The target is a NIPSNAP family protein from Pseudoxanthomonas, possibly a single domain of it. Its binding site combines strand residues and a helical flank, and the binder is an antibody Fv, numbered sequentially along each chain. All structures and outcomes here come from computation, not from an assay.

Target sequence: MKQTVEIRSYNLKPGSRERFGRIAAETVMPMLVRWGTEVVRHGASEHDQDSYFLIRAYANLEDRQQRQDAFYGSDEWKLGPRESVLELIESFTSLVLELDSATIAGLRGESKQEGEEQA

Starting heavy and light chains: VH: EVQLEESGPELVKPGASVKISCKASGYTFTNYWSNWLRQKPGQGLEWIGWVDSDFEVYNEKFKDKATLTADTSSSIVYMHLSSLTSDDNAVYFCTRQQSFQGPEYWGEGTLLTVSS VL: DILMTQTPLSLPVSLGDQASISCRSSQSLLRKNQYNGLEWYLQKPGQSPTLLIYKASNRASGVPDRFSGSGSGTDFTLKISRVEAEDLGVYYCFQTFTIRFTFGAGTKLEVK

Co-folded model of the target and the binder:
């Protein structure tokens, strides 16, 4: 079974990644999930100090459109974290591709388990 | 065929507000960003802001002047301009752009005249 | 915000001449060894702007090969090898490197 997957890479302003990561983990990702978006994985990119990635899954392109419209058009996003997030972003890139369920499961990985579960 | 149909010319009084629209057709609206720009008579282009499904981003100069919204079900982008003065006399363009590439498609412009 | 400085602001030419327009940015527009977030536009009198060059050096569809863009980082140049009457108007550089975009002030290309 194949799903639509969006891989987004944020290029952040210098020195902003730690704060961006806190806002993402504590506010934005839980909000996306409440609004019906499957957040597959997110975190700091290994290749530099200022890149942060976000991987989301959708049933198809139409589902992606509908879910993004609902969340990003909402007052909860617009009047909540939007300005705090935008202040930290220099630019971003998105890739949208089709992946099977096994590959998506592999991408979920254990990124949170190494740091968060051991606390 | 990509088309950006802006609302018609506006004549308003100082202190009023106006809402300018841009109807998009010929493409999947949510796959692209919409910009608003203005050009005062005899002057250069100014970027006001852009909106997509994720973000609304404004030029700092216009943060308190302009509000951008998108109605994705109808494929219309709106720009609300408040507290108008003669300094806002300009042609206002809507555009379509793909991500961080500059806009390739431009509306014909909406003339705004603030007359006292 | 990224400041975009165009020179010259006015460029009188004779038809058939080569023209060269400079655009400088206050910070690098080069994305991590990929491409520059820099576009060039032409606005003819009474018309909407049209895209000439994207990613600093790529001609948009339908743009004649007498137009070329070059440069990287902070310094960019638009060249017109032989100016024709339809090339007259105002040229703008535009950066889309950051989420807040910026135009240059424009360069008016006109017959002397």

On the target, L86, I89, F92 and W77 form a hydrophobic patch, bordered by R8, R56, K78 and R82. Heavy CDR-H2 lies across these residues, while heavy W33, W50 and F100 gather around target F92. Light CDR-L3 meets the strand at target E90.

## Round 1: heavy S99T

Here's what heavy S99T is predicted to do: it lowers affinity. Heavy S99, in CDR-H3, only grazes target F92. The variant cannot be placed reliably on the target, so its contacts are unknown. Threonine's branch may disturb the loop carrying heavy F100, and the starting design remains the running best.

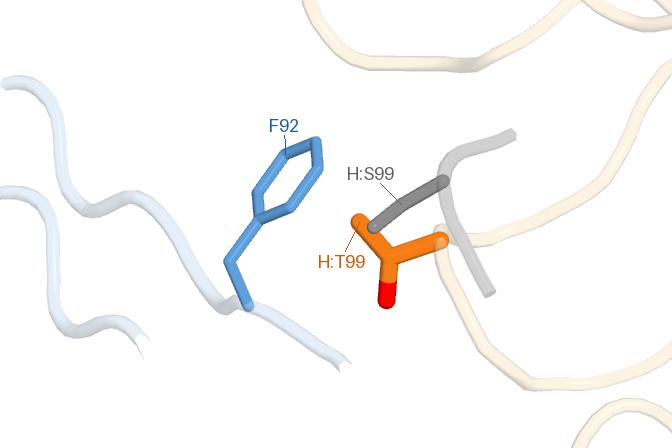
Heavy S99T near target F92, with the old side chain in gray, the new one in orange and the target's residues in blue. These views use one predicted model apiece and draw its polar contacts as dashes; a bond that most other predictions lack is treated as absent in the text.

## Round 2: heavy V57I

Computed for heavy V57I: weaker binding to the target. Heavy V57, in CDR-H2, rests against target L86. Isoleucine keeps the hydrophobic character and adds just one carbon, yet no dependable complex emerges. Room may be limited at this edge of the patch, and valine stays.

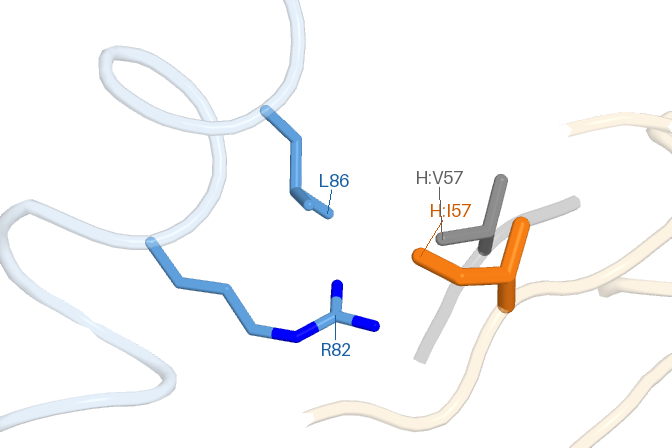
Heavy V57I beside target R82 and L86.

## Round 3: light I99F

After light I99F, the binder is expected to show a large loss in affinity relative to the running best. Light I99, in CDR-L3, nestles against target L86 and I89 while its backbone hydrogen-bonds to that of target E90. With phenylalanine, the binding position becomes uncertain. I suspect a rigid ring is too bulky to fit while the two backbones stay paired.

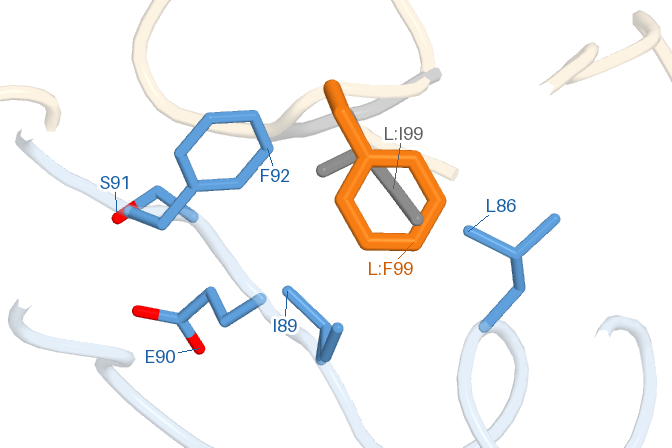
Light I99F, overlaid on the earlier design's pose, with target L86, I89, E90, S91 and F92.

## Round 4: heavy F100L and light I99V

The complex with heavy F100L and light I99V is predicted to hold far less tightly than the running best. Heavy F100, in CDR-H3, covers target S91 and F92, and light I99 covers target L86 and I89. Both replacements are smaller, and the variant finds no convincing placement. Lost hydrophobic surface is a plausible cause, though the cost cannot be divided between them.

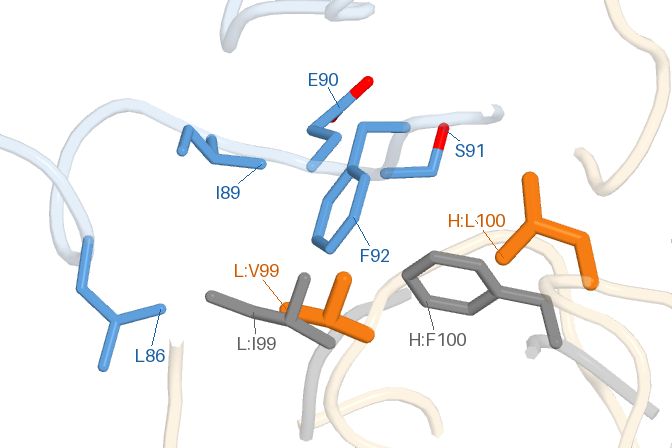
Heavy F100L and light I99V with target L86, I89, E90, S91 and F92.

## Round 5: heavy S53A and D54S

Here's what heavy S53A and D54S do in the prediction: they lower affinity. In CDR-H2, heavy S53 hydrogen-bonds to target Q68, while heavy D54 forms salt bridges with target R8 and R56 and lies against target Y72. The pair removes a hydroxyl and a charge, and the resulting complex is poorly defined. Leaving two arginines without their acid seems costly, but neither substitution is tested alone.

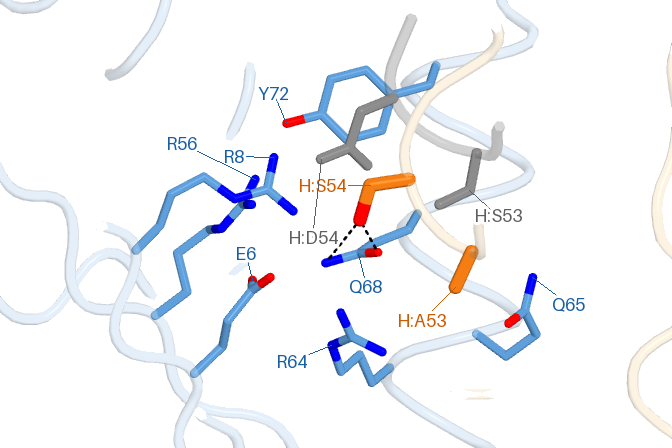
Heavy S53A and D54S among target E6, R8, R56, Q68 and Y72.

## Round 6: light R31L and F97Y

Computed for light R31L with F97Y: much weaker binding. Light R31, in CDR-L1, hydrogen-bonds to target S91, and light F97, in CDR-L3, leans on target E90. Leucine cannot make that hydrogen bond, and tyrosine adds a hydroxyl that needs room and a partner. Without a trustworthy structure, either could be responsible. The starting design is still the running best.

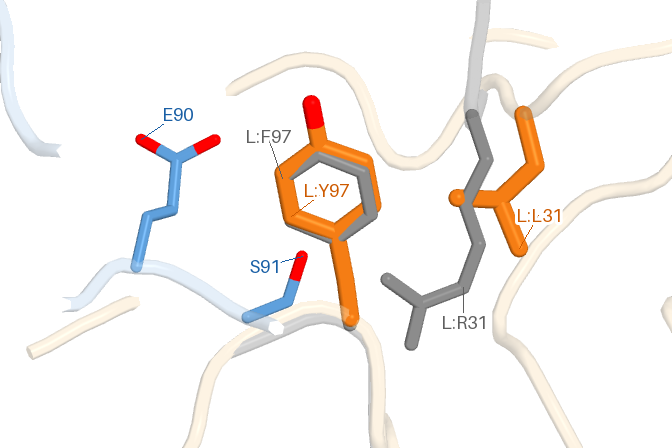
Light R31L and F97Y, overlaid on the earlier design's pose, beside target E90 and S91.

## Round 7: heavy F55Y and light I99L

After heavy F55Y and light I99L, the binder shows a large predicted gain in affinity over the running best. Heavy F55, in CDR-H2, sits against target W77, L86 and F92. Tyrosine keeps all three, adds packing with target Y10 and Y72, and hydrogen-bonds to target Y10. That suits a hydrophobic pocket with a polar group at its edge.

Light L99 retains the contacts with target L86 and I89 and the backbone bond to target E90, and now reaches target F92. Leucine branches farther from the backbone than isoleucine, which may explain the extra contact. Heavy S53 loses its bond to target Q68, evidently an affordable loss. The credit belongs to the pair, and both substitutions are carried forward.

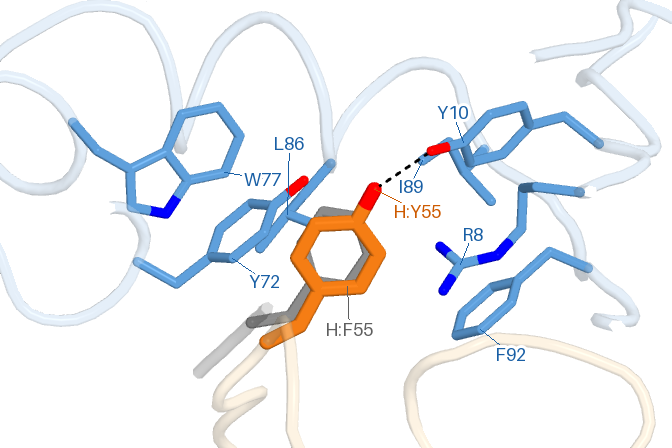
Heavy F55Y with target R8, Y10, Y72, W77, L86, I89 and F92.

## Round 8: heavy S53N and D54E

The modelled complex with heavy S53N and D54E holds less tightly than the running best. Heavy S53 makes only glancing contacts at this stage, whereas asparagine hydrogen-bonds to target Q68 and D69. Heavy E54 keeps aspartate's contacts with target R8 and Y72, adds a backbone bond to target W77 and no longer sits near the like-charged target E6, but gives up target R56 and Q68.

Next door, heavy Y55 loses its contacts with target Y10 and Y72. The two longer side chains together seem to shift the loop, trading central contacts for peripheral ones. The pair is dropped.

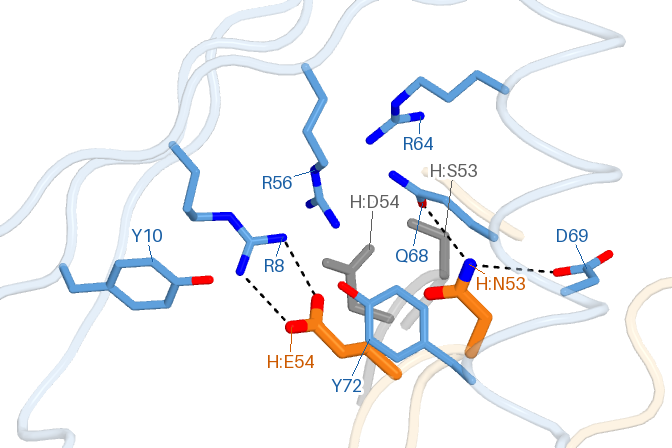
Heavy S53N and D54E with target R8, Y10, R56, Q68, D69 and Y72.

## Round 9: heavy D52N and Y55F

Here's what heavy D52N and Y55F are expected to do: they lower affinity sharply. Heavy D52, in CDR-H2, only brushes target F92, though its charge might help organize the loop. Returning heavy 55 to phenylalanine removes the hydroxyl that bonds to target Y10. The variant has no well-defined binding position. Since the starting design accommodates phenylalanine, D52N may contribute, but the two are not separated.

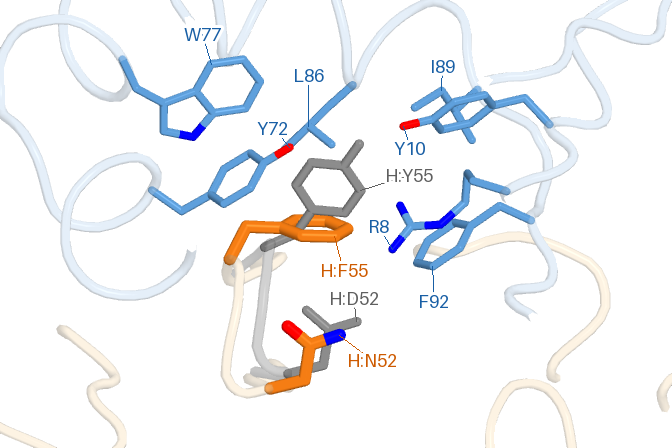
Heavy D52N and Y55F, overlaid on the earlier design's pose, with target Y10, Y72, W77, L86 and F92.

## Round 10: heavy D54E and light Y35N

Computed for heavy D54E with light Y35N: tighter binding to the target. This time glutamate keeps both salt bridges, to target R8 and R56, and hydrogen-bonds to target Y72 as well as packing against it. It remains near target E6. Its predecessor's bond to target Q68 goes, but heavy S53 regains one there. Meanwhile, heavy Y55 stops packing on target Y10, and light R31 releases target S91.

Light 35, in CDR-L1, makes no lasting target contact as either residue. The contacts therefore point to the longer acid, though an indirect effect of light Y35N is possible. Compared with round 8, glutamate appears to fit better with serine beside it. Both substitutions join the running best.

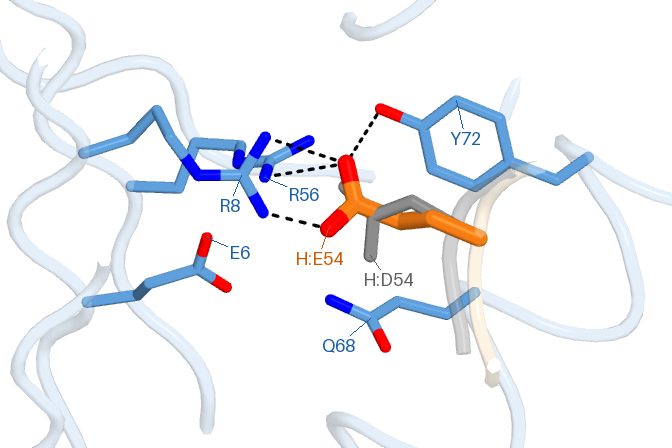
Heavy D54E with target E6, R8, R56, Q68 and Y72.

## Round 11: heavy E54H and light L99E

After heavy E54H and light L99E, the binder is predicted to show a steep loss in affinity. Histidine removes the negative charge facing target R8 and R56. Glutamate at light 99 puts a charge where leucine meets target L86, I89 and F92. No reliable complex forms in the computation, and either chemical mismatch could account for that.

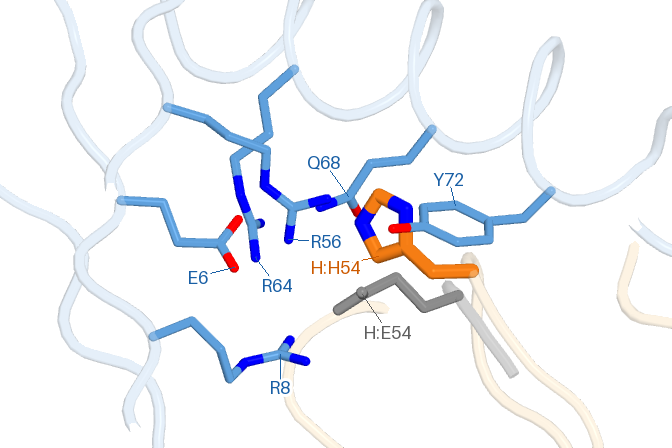
Heavy E54H, overlaid on the earlier design's pose, with target E6, R8, R56, Q68 and Y72.

## Round 12: heavy S53Y and E54R

The complex with heavy S53Y and E54R is computed to hold far less tightly than the running best. Tyrosine puts a large ring where a small serine bonds to target Q68. Arginine might pair with target E6, but it would also face target R8 and R56. The variant's placement is unresolved, so crowding and repulsion are both inferences.

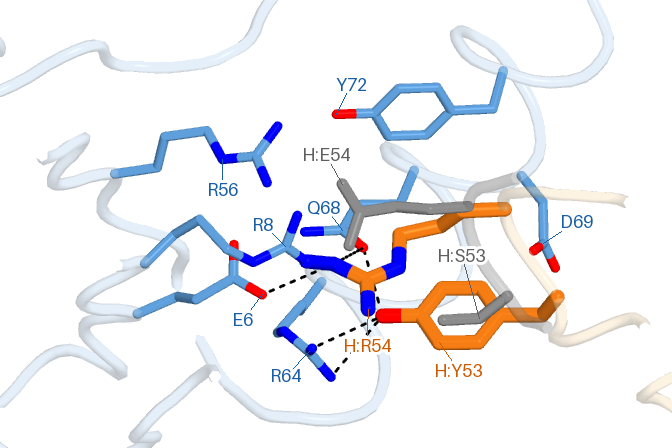
Heavy S53Y and E54R among target E6, R8, R56, Q68, D69 and Y72.

## Round 13: heavy Q98V

Here's what heavy Q98V does to predicted affinity: it lowers it greatly. Neither residue at this CDR-H3 position has a steady contact with the target. The only contact change is that heavy V57 regains its packing on target L86, which does not explain the loss. Glutamine may support the loop's shape, and it stays.

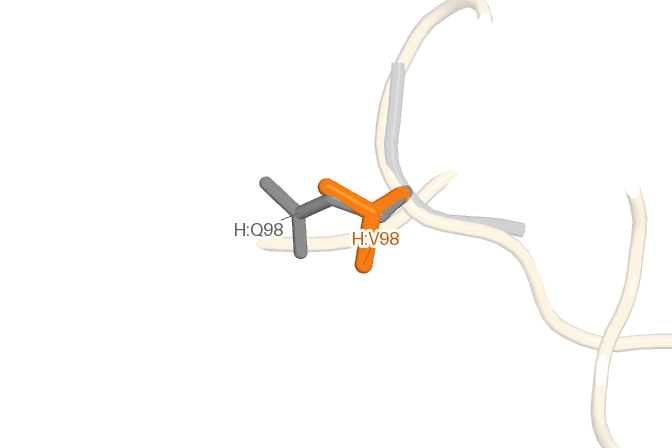
Heavy Q98V, with no target residue close enough to be drawn.

## Round 14: heavy Y55P and light T98I

Computed for heavy Y55P with light T98I: far weaker binding. In the running best, heavy Y55 hydrogen-bonds to target R8 and Y10 and packs among target Y72, W77, L86 and F92. Proline has neither the ring's reach nor its hydroxyl, and it constrains the backbone. Light T98, in CDR-L3, merely skims target E90. With no credible structure for the variant, proline is the likelier cause but not a proven one.

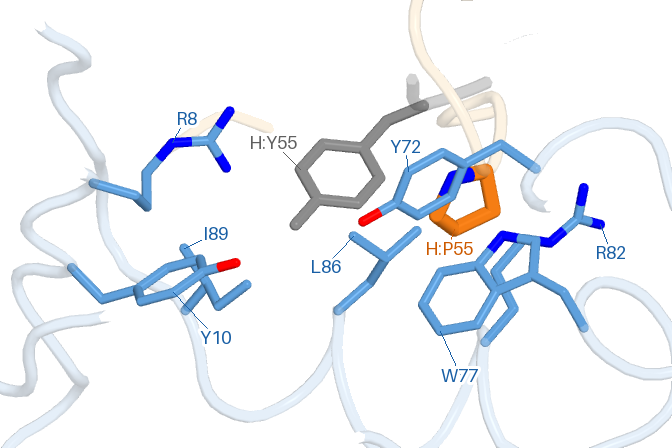
Heavy Y55P, overlaid on the earlier design's pose, with target R8, Y10, Y72, W77 and L86.

## Round 15: heavy E56D

After heavy E56D, the binder is expected to show a gain in affinity over the running best. Heavy E56, in CDR-H2, forms salt bridges with target K78 and R82. Aspartate gives up the lysine but keeps the bridge to target R82 and now packs against it. One snug pairing from a shorter, less flexible acid may be worth more than two looser ones. This substitution acts alone, so it earns the credit and is carried forward.

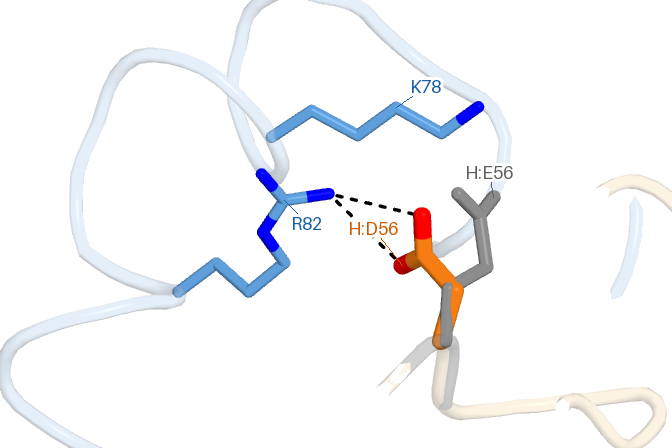
Heavy E56D beside target K78 and R82.

## Round 16: heavy S53N and P103M

The complex with heavy S53N and P103M is predicted to hold much less tightly than the running best. Asparagine keeps serine's bond to target Q68, and heavy 103, in CDR-H3, has no steady target contact before or after. Heavy V57 picks up target L86, and heavy E54 moves away from target E6, but heavy E54 also loses target R56 and heavy Y55 loses its bond to target R8.

Round 8 likewise pairs asparagine with a lost bridge to target R56, suggesting that it displaces its neighbors. Removing the proline may also loosen CDR-H3. Neither substitution is kept.

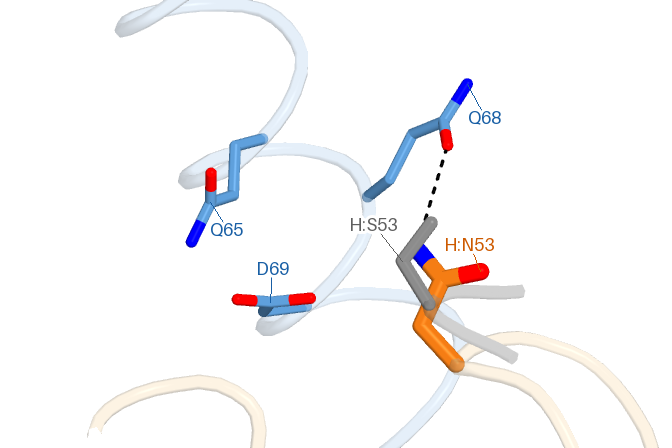
Heavy S53N with target Q65, Q68 and D69.

## What the target asks of a binder

The overall best is the round 15 design, carrying heavy D54E, F55Y and E56D with light Y35N and I99L. Its modelled interface is confident, and its predicted binding is far stronger than that of the start.

Final heavy and light chains: VH: EVQLEESGPELVKPGASVKISCKASGYTFTNYWSNWLRQKPGQGLEWIGWVDSEYDVYNEKFKDKATLTADTSSSIVYMHLSSLTSDDNAVYFCTRQQSFQGPEYWGEGTLLTVSS VL: DILMTQTPLSLPVSLGDQASISCRSSQSLLRKNQNNGLEWYLQKPGQSPTLLIYKASNRASGVPDRFSGSGSGTDFTLKISRVEAEDLGVYYCFQTFTLRFTFGAGTKLEVK

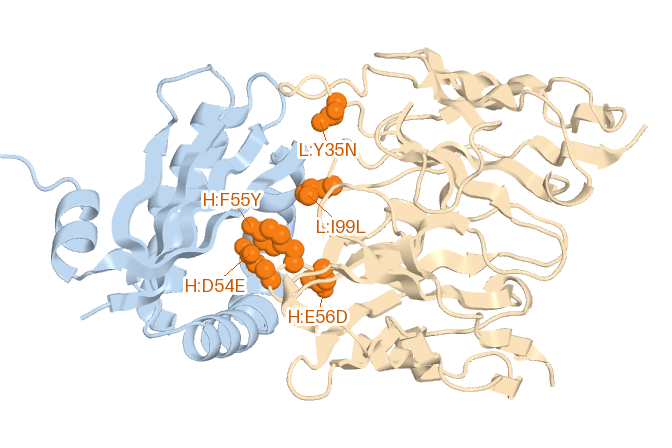
The final complex, with the target in pale blue, the binder in pale orange and the side chains that differ from the start as orange spheres.

The predictions favor an acid, a tyrosine and another acid at heavy 54 to 56. Glutamate bridges target R8 and R56, tyrosine fills the hydrophobic patch while bonding to target R8 and Y10, and aspartate sits closely against target R82. Just before them, a small serine at heavy 53 reaches target Q68 without apparent crowding.

They also favor leucine at light 99, against target L86, I89 and F92, with its backbone paired to target E90. Aromatic heavy W33, W50 and F100 surround target F92. At the rim, light K32 pairs with target D48, and light R100 with target E83 and E87, though these positions are untested.

The computed losses argue against removing or reversing the charge at heavy 54, enlarging heavy 53 or 57, and placing a ring or a charge at light 99, although several of these lessons rest on paired substitutions. They also counsel care in CDR-H3, where substitutions at heavy Q98 and S99 lower predicted affinity despite little or no contact with the target.